User: A tryptophan flanked by two glycines sits on a strand in the binding site of my target, a stress-response A/B barrel domain-containing protein from Dickeya. What makes a nanobody suit this site?

Target: MLFTFKNPYNWSSPAALEAEEITRSHPLHISEIRGWGCGRNITDRAVAADFVVLGMFDTQQDVAAYLVHSNHQVGVEKWKAIAEWNVVDIDLNSDLSHTYGLLRSLGMAGNNCLEVVGD

Starting nanobody: QVQLVESGGGLVQAGGSLRLSCAASGSISDDDVLGWYRQAPGKERELVAAIIGPTTRSYADSVKGRFTISRDNAKNTVYLQMNSLKPEDTAVYYCNFRRRVGFFIFKDKYAYWGKGTPVTVSS

This is the structural model for those sequences.
Amino acid sequence: MLFTFKNPYNWSSPAALEAEEITRSHPLHISEIRGWGCGRNITDRAVAADFVVLGMFDTQQDVAAYLVHSNHQVGVEKWKAIAEWNVVDIDLNSDLSHTYGLLRSLGMAGNNCLEVVGD
Amino acid sequence: QVQLVESGGGLVQAGGSLRLSCAASGSISDDDVLGWYRQAPGKERELVAAIIGPTTRSYADSVKGRFTISRDNAKNTVYLQMNSLKPEDTAVYYCNFRRRVGFFIFKDKYAYWGKGTPVTVSS
């Protein structure tokens, strides 16, 4: 997922900090999340988003459970107020099978699904 | 391999305080995720408090304003200060440590649990 702030919000906004905290905490509340990473943008490029989230899941059913999970929905409401976002969901077994093999050997990924952030 | 040992649990009257400690056998960095979970009899294990990176703290709504999570990296120790305790806080409290590997934290891989310390709050 890629998040881009709406005006006038930025990383100095209390609402942005709250949204980040809730999002970073999702893997502690949502058992379907197998792997999780977040980061703020570090460049001032015109096309850059402000925040990235990568989630790893075992199945599409686990993604569906995550999407409706009450803890995730709190995050959605916080981000909806301050940002727009784009999402892509990919199947590591079909789209990134050679990369998935590397991630599995390093113990970084589950068996099947990765939420990949893009435009 | 990281081992976690909780201490500081016990019996306390409602309104009292306890401080839980969790000593880790390995080093703890600011990038790791540290947490306290609890499980009451017949209930699922729930998150109580977590430290996520250097500045982020997360608390369950039921403990906000009463509980404070902290760390001492020099001692490889995580604390949970529990104030204004209620009978509903009665549970076994578990320390959890999730080592960050590259960009990710993982649910089970590189995640460690303590054995738990029981807390009983009497009315």
């Amino acid at each position: 997922m890629l998040f881009t702030f709406k005006n006038p919000y930025n990383w100095s906004s209390p609402a942005a900090l709250e949204a980040e905290e809730i999002t970073r905490s999702h893997p502690l509340h949502i058992s379907e999340i197998r792997g999780w990473g977040c980061g703020r943008n570090i460049t001032d490029r015109a096309v850059a988003a402000d925040f990235v989230v990568l989630g790893m899941f075992d199945t599409q059913q686990d993604v569906a459970a995550y999407l409706v999970h009450s803890n995730h929905q709190v995050g959605v409401e916080k981000w909806k107020a301050i940002a727009e976002w784009n999402v892509v969901d990919i199947d590591l077994n079909s789209d990134l099978s050679h990369t998935y093999g590397l991630l599995r050997s390093l113990g970084m990924a589950g068996n099947n699904c990765l939420e990949v952030v893009g435009d | 391999q990281v081992q976690l040992v909780e201490s500081g649990g016990g019996l306390v009257q409602a309104g009292g305080s306890l401080r839980l400690s969790c000593a880790a056998s390995g080093s703890i960095s600011d990038d790791d995720v540290l947490g306290w979970y609890r499980q009451a009899p017949g209930k699922e294990r729930e998150l109580v408090a977590a430290i996520i990176g250097p500045t982020t703290r997360s608390y369950a709504d039921s403990v906000k304003g009463r509980f404070t999570i902290s760390r001492d990296n020099a001692k490889n120790t995580v604390y949970l200060q529990m104030n204004s305790l209620k009978p509903e806080d009665t549970a076994v409290y578990y320390c959890n440590f999730r080592r960050r590997v590259g960009f990710f934290i993982f649910k089970d891989k590189y995640a460690y649990w303590g054995k738990g310390t029981p807390v009983t709050v009497s009315s």

Model: All structures here, and all verdicts on whether binding rises, falls or holds, are computed rather than measured. With each chain numbered sequentially, the nanobody's CDR3 pairs its backbone with target Arg34 and Trp36. CDR1, CDR2 and the framework meet a helical patch around target Leu28.

User: In CDR3, Phe104 rests against target Trp36, Leu54 and Met56, and Asp108 forms a salt bridge with target Arg34. Does the F104I, D108S variant retain less affinity than the start?

Model: Yes, far less is predicted. Ile104 keeps those neighbours and adds target Gly35 and Met108, but Ser108 loses the bridge, and binder Val33 and Arg98 release the helical patch. Losing either the ring or the charge could be responsible.

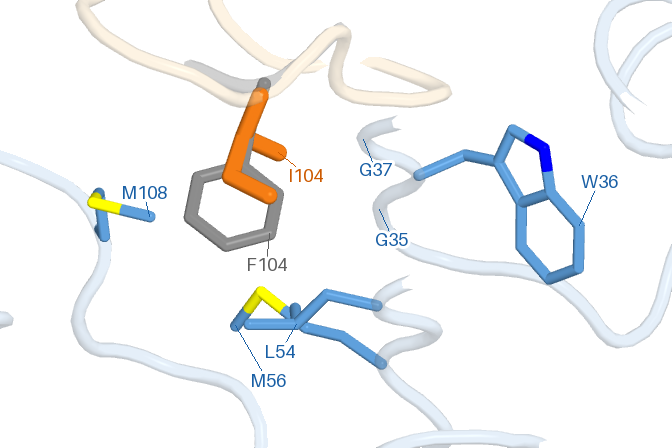
F104I is shown near target Trp36, Leu54 and Met56, with the old side chain gray, the new one orange and target residues blue. The close-ups each come from a single predicted structure, whose polar contacts are dashed; a bond that most other predictions lack is treated as absent in the text.

User: Binder Ile105 touches target Pro27 and Trp36. Choose one label for F104W with I105L: beneficial, detrimental or neutral.

Model: Neutral, by prediction, so neither is kept. Trp104 adds target Gly35, while Leu105 loses its packing but preserves the backbone hydrogen bond to target Trp36. A larger ring apparently fits.

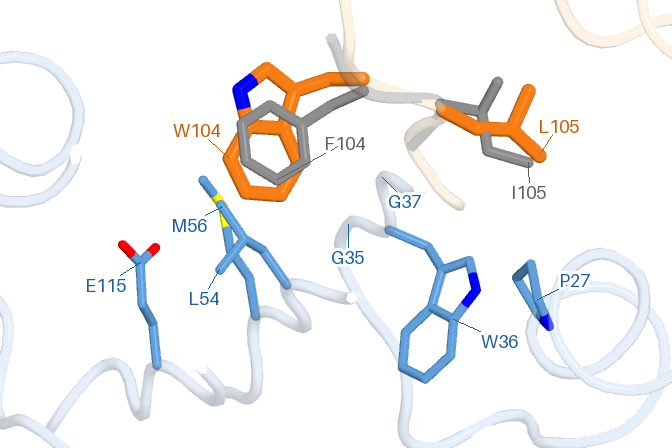
F104W and I105L are shown with target Pro27, Gly35, Trp36 and Met56.

User: CDR3's Lys107 lies against target Ser31 and Arg34, hydrogen-bonding to both backbones. Would F104L with K107Q make a stronger or weaker binder?

Model: Much weaker, in the model. Leu104 keeps phenylalanine's partners, Gln107 bonds to target Pro27 instead of Ser31, and binder Ile105 slips off that proline. The missing ring, the missing charge or both may matter.

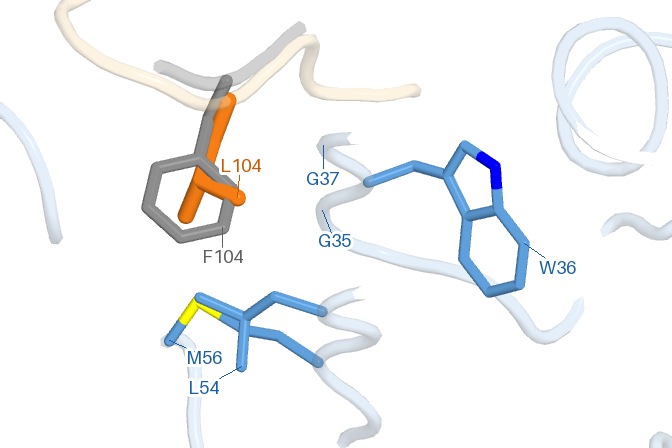
F104L is shown beside target Trp36, Leu54 and Met56.

User: CDR3's Phe106 contacts target Gly35 and Met108. With I105V and F106Q, is binding tightened or loosened?

Model: Loosened, by the look of the prediction. Val105 keeps only its backbone bond, Gln106 merely grazes the target, and contacts with target Leu28 and His29 thin out. Reduced hydrophobic coverage is a plausible cause.

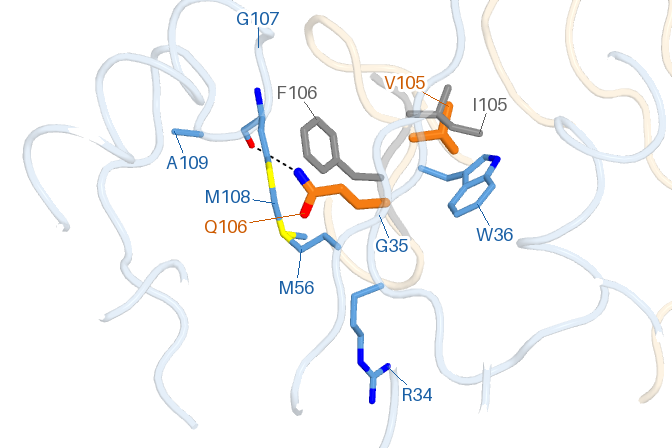
I105V and F106Q are shown near target Gly35, Trp36 and Met108.

User: CDR2's Ser58 skims target Ser25 and His29, and binder Asp108 still pairs with target Arg34. Does the S58G, D108E variant retain less affinity?

Model: Yes, computed affinity falls sharply. Glu108 preserves the salt bridge and Gly58 brushes target Leu28, but binder Val33 and Arg98 lose the helical patch. Glycine's flexibility or glutamate's extra length may shift how the nanobody sits.

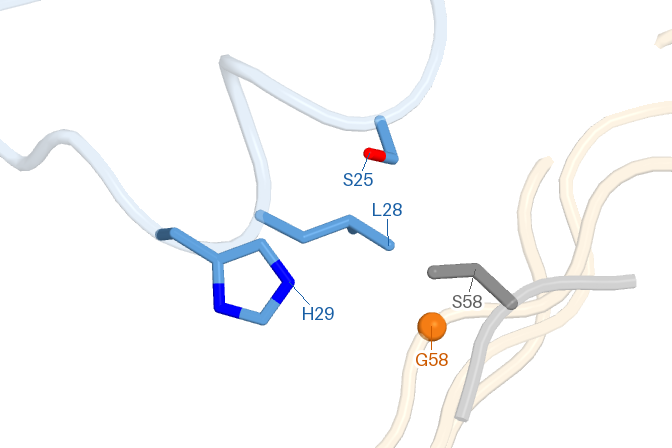
S58G is shown with target Ser25, Leu28 and His29.

User: CDR2's Ile52 leans on target Arg24, Ser25 and Leu28. Is I52V with S58F beneficial, detrimental or neutral?

Model: Neutral, as modelled, leaving the start as the best design so far. Val52 loses target Ser25, while Phe58 takes over contact with target His29 from binder Leu47. Gains and losses in packing may cancel.

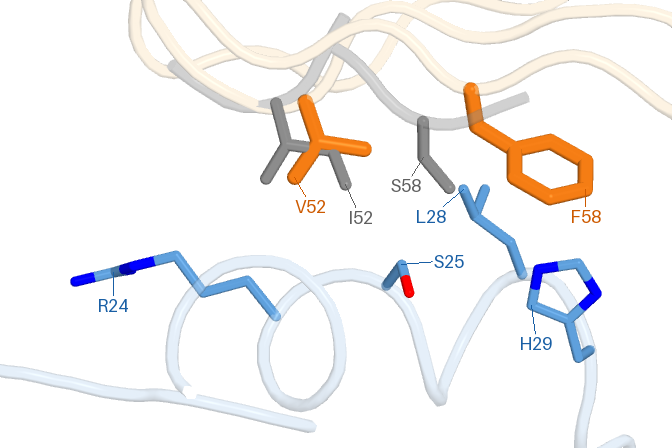
I52V and S58F are shown beside target Arg24, Ser25, Leu28 and His29.

User: Take the lightly engaged binder Ser58 again, and Phe104 over the target's strands. Would S58D with F104W bind more strongly or more weakly?

Model: More strongly, by prediction, and both replacements carry forward. Binder Asp58 hydrogen-bonds to target His29, and Trp104 adds target Gly35. Carboxylate suits histidine as a hydrogen-bond partner, and tryptophan appeared in a neutral variant earlier, so aspartate seems the likelier contributor, though it is not isolated.

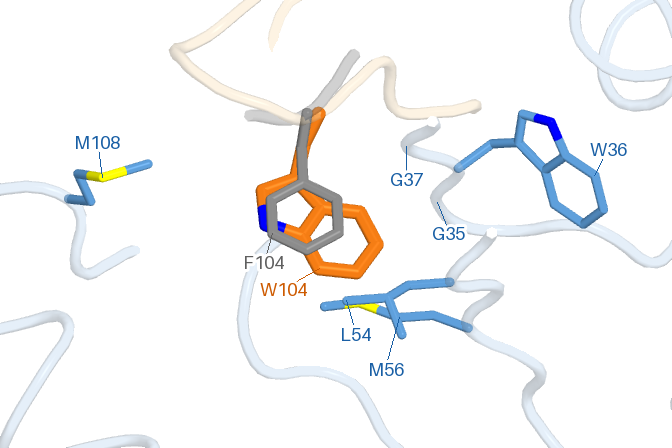
F104W is shown against target Gly35, Trp36, Leu54 and Met56.

User: Binder Trp104 now covers target Gly35, Trp36, Leu54 and Met56, while CDR3's Lys109 has no lasting partner. Do W104F and K109R tighten or loosen binding?

Model: Seemingly neither, in the model, so the best design so far stands. Phe104 gives up target Gly35, and Arg109 stays unengaged. Either ring appears to serve at 104.

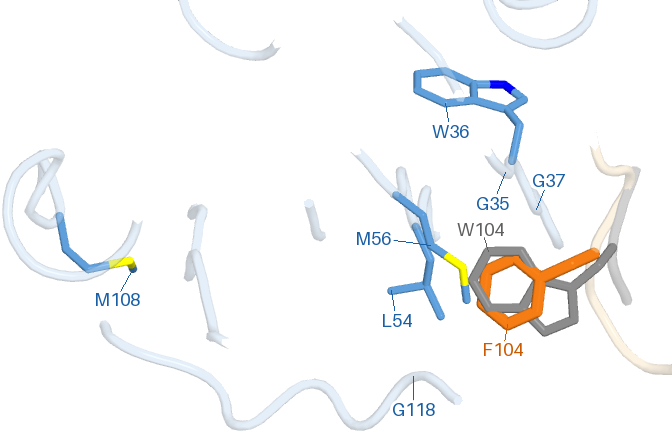
W104F is shown near target Gly35, Trp36, Leu54 and Met56.

User: In CDR3, Phe103 touches target Gly37, Cys38 and Leu54, whereas Tyr110 makes no stable contact. Does the F103L, Y110H variant retain less affinity?

Model: No, it is expected to retain about the same, and is not adopted. Leu103 reaches only target Gly37, which binder Trp104 now also touches, and His110 stays free. The ring at 103 looks dispensable.

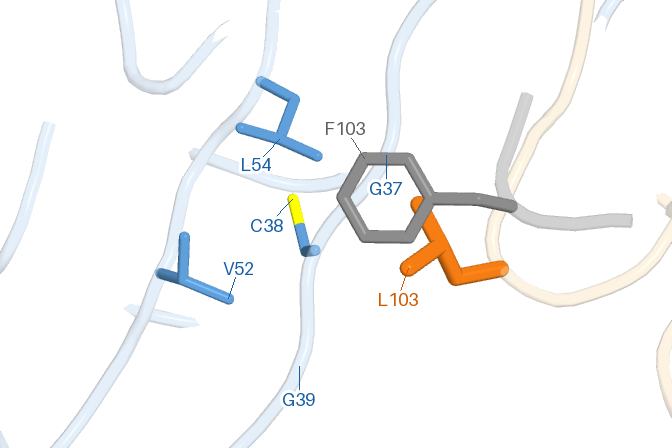
F103L is shown with target Gly37, Cys38 and Leu54.

User: Binder Lys107 holds the backbones of target Ser31 and Arg34, while CDR3's Ala111 has no regular partner. Which label fits K107R with A111N?

Model: Beneficial, as computed, and both join the best design so far. Arg107 keeps those bonds, touches target Ile33 and forms a salt bridge with the target's own Asp58. Arginine's longer reach to that loop plausibly helps, although an indirect effect from Asn111, which makes no steady contact, remains possible.

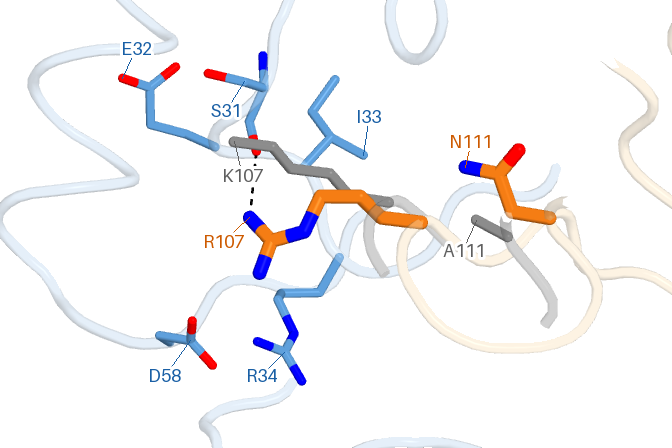
K107R and A111N are shown with target Ser31, Ile33, Arg34 and Asp58.

User: CDR2's Thr56 rests on target Glu21, and binder Phe103 still spans target Gly37, Cys38 and Leu54. Would T56Y with F103I give a stronger or weaker binder?

Model: Stronger, the prediction says, so both are kept. Tyr56 lies against target Glu21, Ile103 touches only target Gly37, and binder Trp104 reaches that glycine too. Tyrosine may cover more of the helix, or branched isoleucine may favor an extended backbone, but the contacts do not clearly explain the gain.

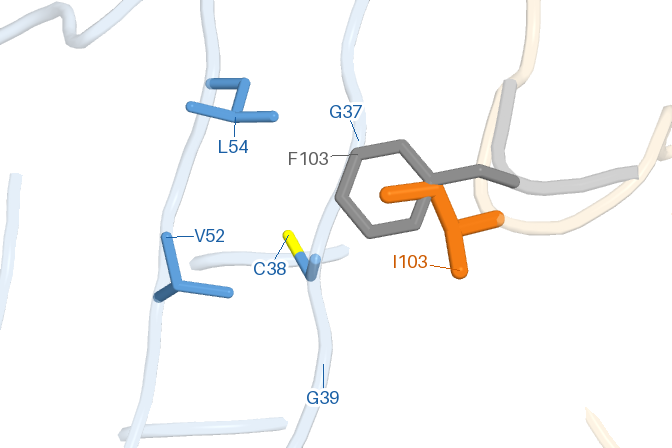
F103I is shown beside target Gly37, Cys38 and Leu54.

User: With binder Tyr56 on target Glu21 and binder Arg107 bridging to target Asp58, do Y56T and R107K tighten or loosen binding?

Model: They loosen it, going by the model. Thr56 gains a hydrogen bond to target Glu21, but Lys107 loses the salt bridge. That supports a role for arginine's reach, though removing tyrosine may also cost something.

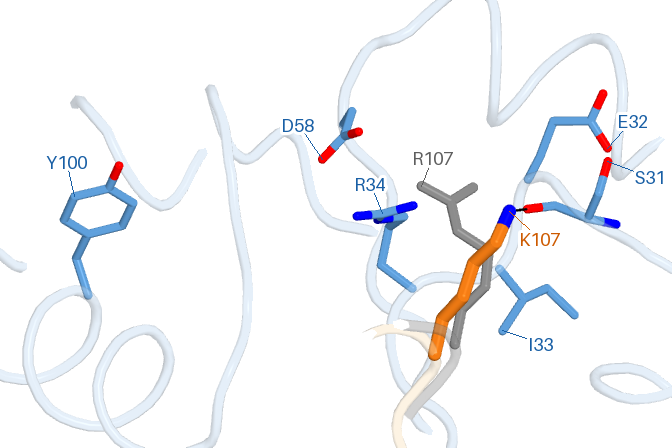
R107K is shown near target Ser31, Arg34 and Asp58.

User: In the best design so far, Ile105 contacts target Pro27 and bonds to target Trp36, while Lys109 just brushes target Arg104. Does the I105L, K109R variant retain less affinity?

Model: No, predicted affinity is about the same, and neither is adopted. Leu105 loses the proline but keeps the backbone bond, and Arg109 finds no lasting partner. Backbone pairing may matter more at 105 than that proline contact.

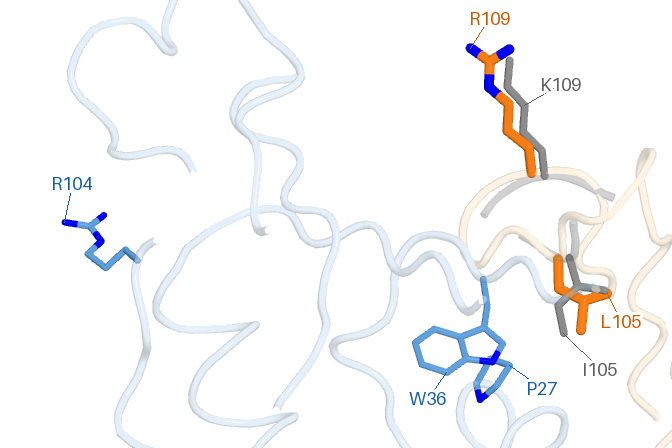
I105L and K109R are shown with target Pro27, Trp36 and Arg104.

User: Binder Ile52 sits on target Arg24, Ser25 and Leu28, and binder Arg107 links target Ser31, Arg34 and Asp58. How would you label I52A with R107W?

Model: Severely detrimental, by prediction. The nanobody cannot be placed reliably, so no contacts explain it. Alanine plausibly leaves a gap over the helix, while bulky, uncharged tryptophan cannot form arginine's salt bridge.

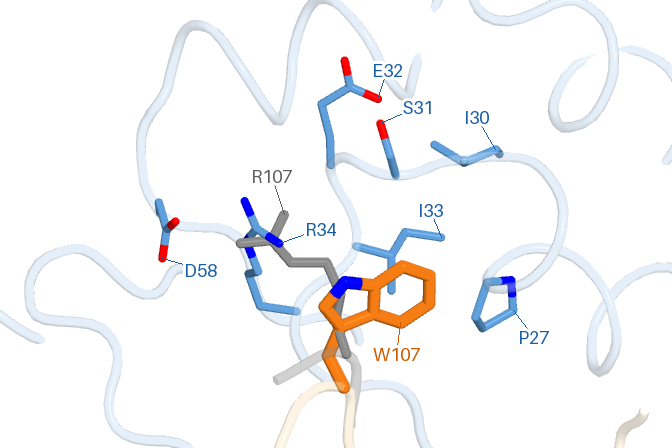
R107W is shown beside target Ser31, Arg34 and Asp58.

User: Binder Trp104 covers target Gly35 through Gly37, Leu54 and Met56, and Arg107 retains its links. Would W104I with R107V be stronger or weaker?

Model: Far weaker is the expectation, again with no trustworthy bound arrangement. The smaller side chains presumably sacrifice both broad coverage of the strands and the polar reach toward the target's loops.

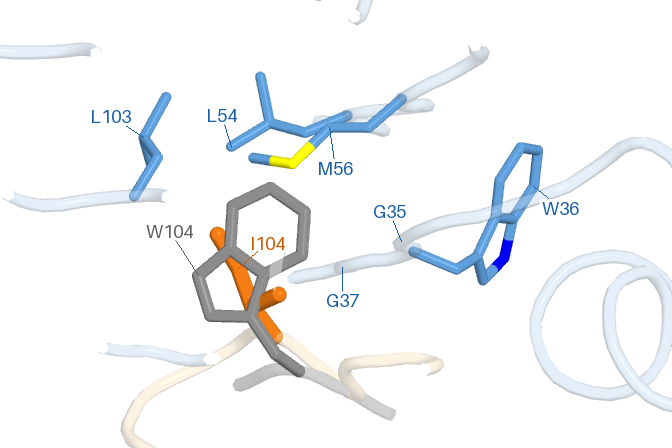
W104I is shown near target Gly35, Trp36, Gly37, Leu54 and Met56.

User: Which design comes out best overall?

Model: The one carrying T56Y, S58D, F103I, F104W, K107R and A111N. It is predicted to bind far better than the start, with a confidently modelled interface.

Final nanobody: QVQLVESGGGLVQAGGSLRLSCAASGSISDDDVLGWYRQAPGKERELVAAIIGPTYRDYADSVKGRFTISRDNAKNTVYLQMNSLKPEDTAVYYCNFRRRVGIWIFRDKYNYWGKGTPVTVSS

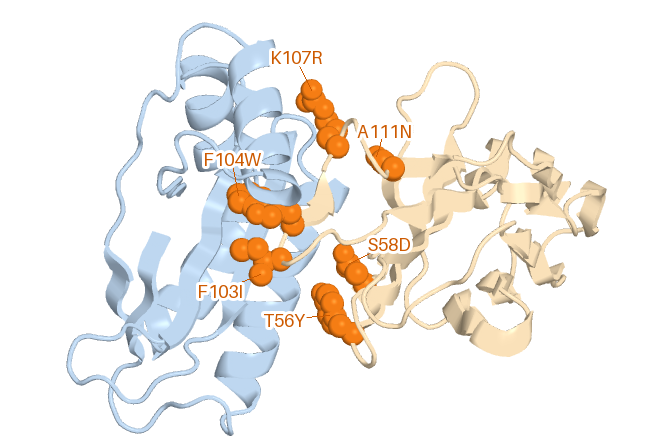
The whole final complex shows the target in pale blue, the binder in pale orange and side chains that differ from the start as orange spheres.

User: What does this target want from a binder?

Model: The predictions favor a CDR3 whose positions 105 and 107 pair with the backbone of target Trp36 and Arg34. They favor an aromatic ring at 104, where the target's glycines probably leave room, arginine at 107 reaching target Asp58, and aspartate at 108 facing target Arg34. Hydrophobic side chains suit binder 103, 105 and 106, with some latitude at the first two.

Against the helical patch, they favor isoleucine or valine at binder 52, tyrosine at 56, and aspartate at 58 for target His29.

Because replacements come in pairs, individual blame is uncertain. Still, the predictions argue against aliphatic residues at 104, uncharged ones at 107, serine or glutamate at 108, glycine at 58, alanine at 52, and valine at 105 combined with glutamine at 106.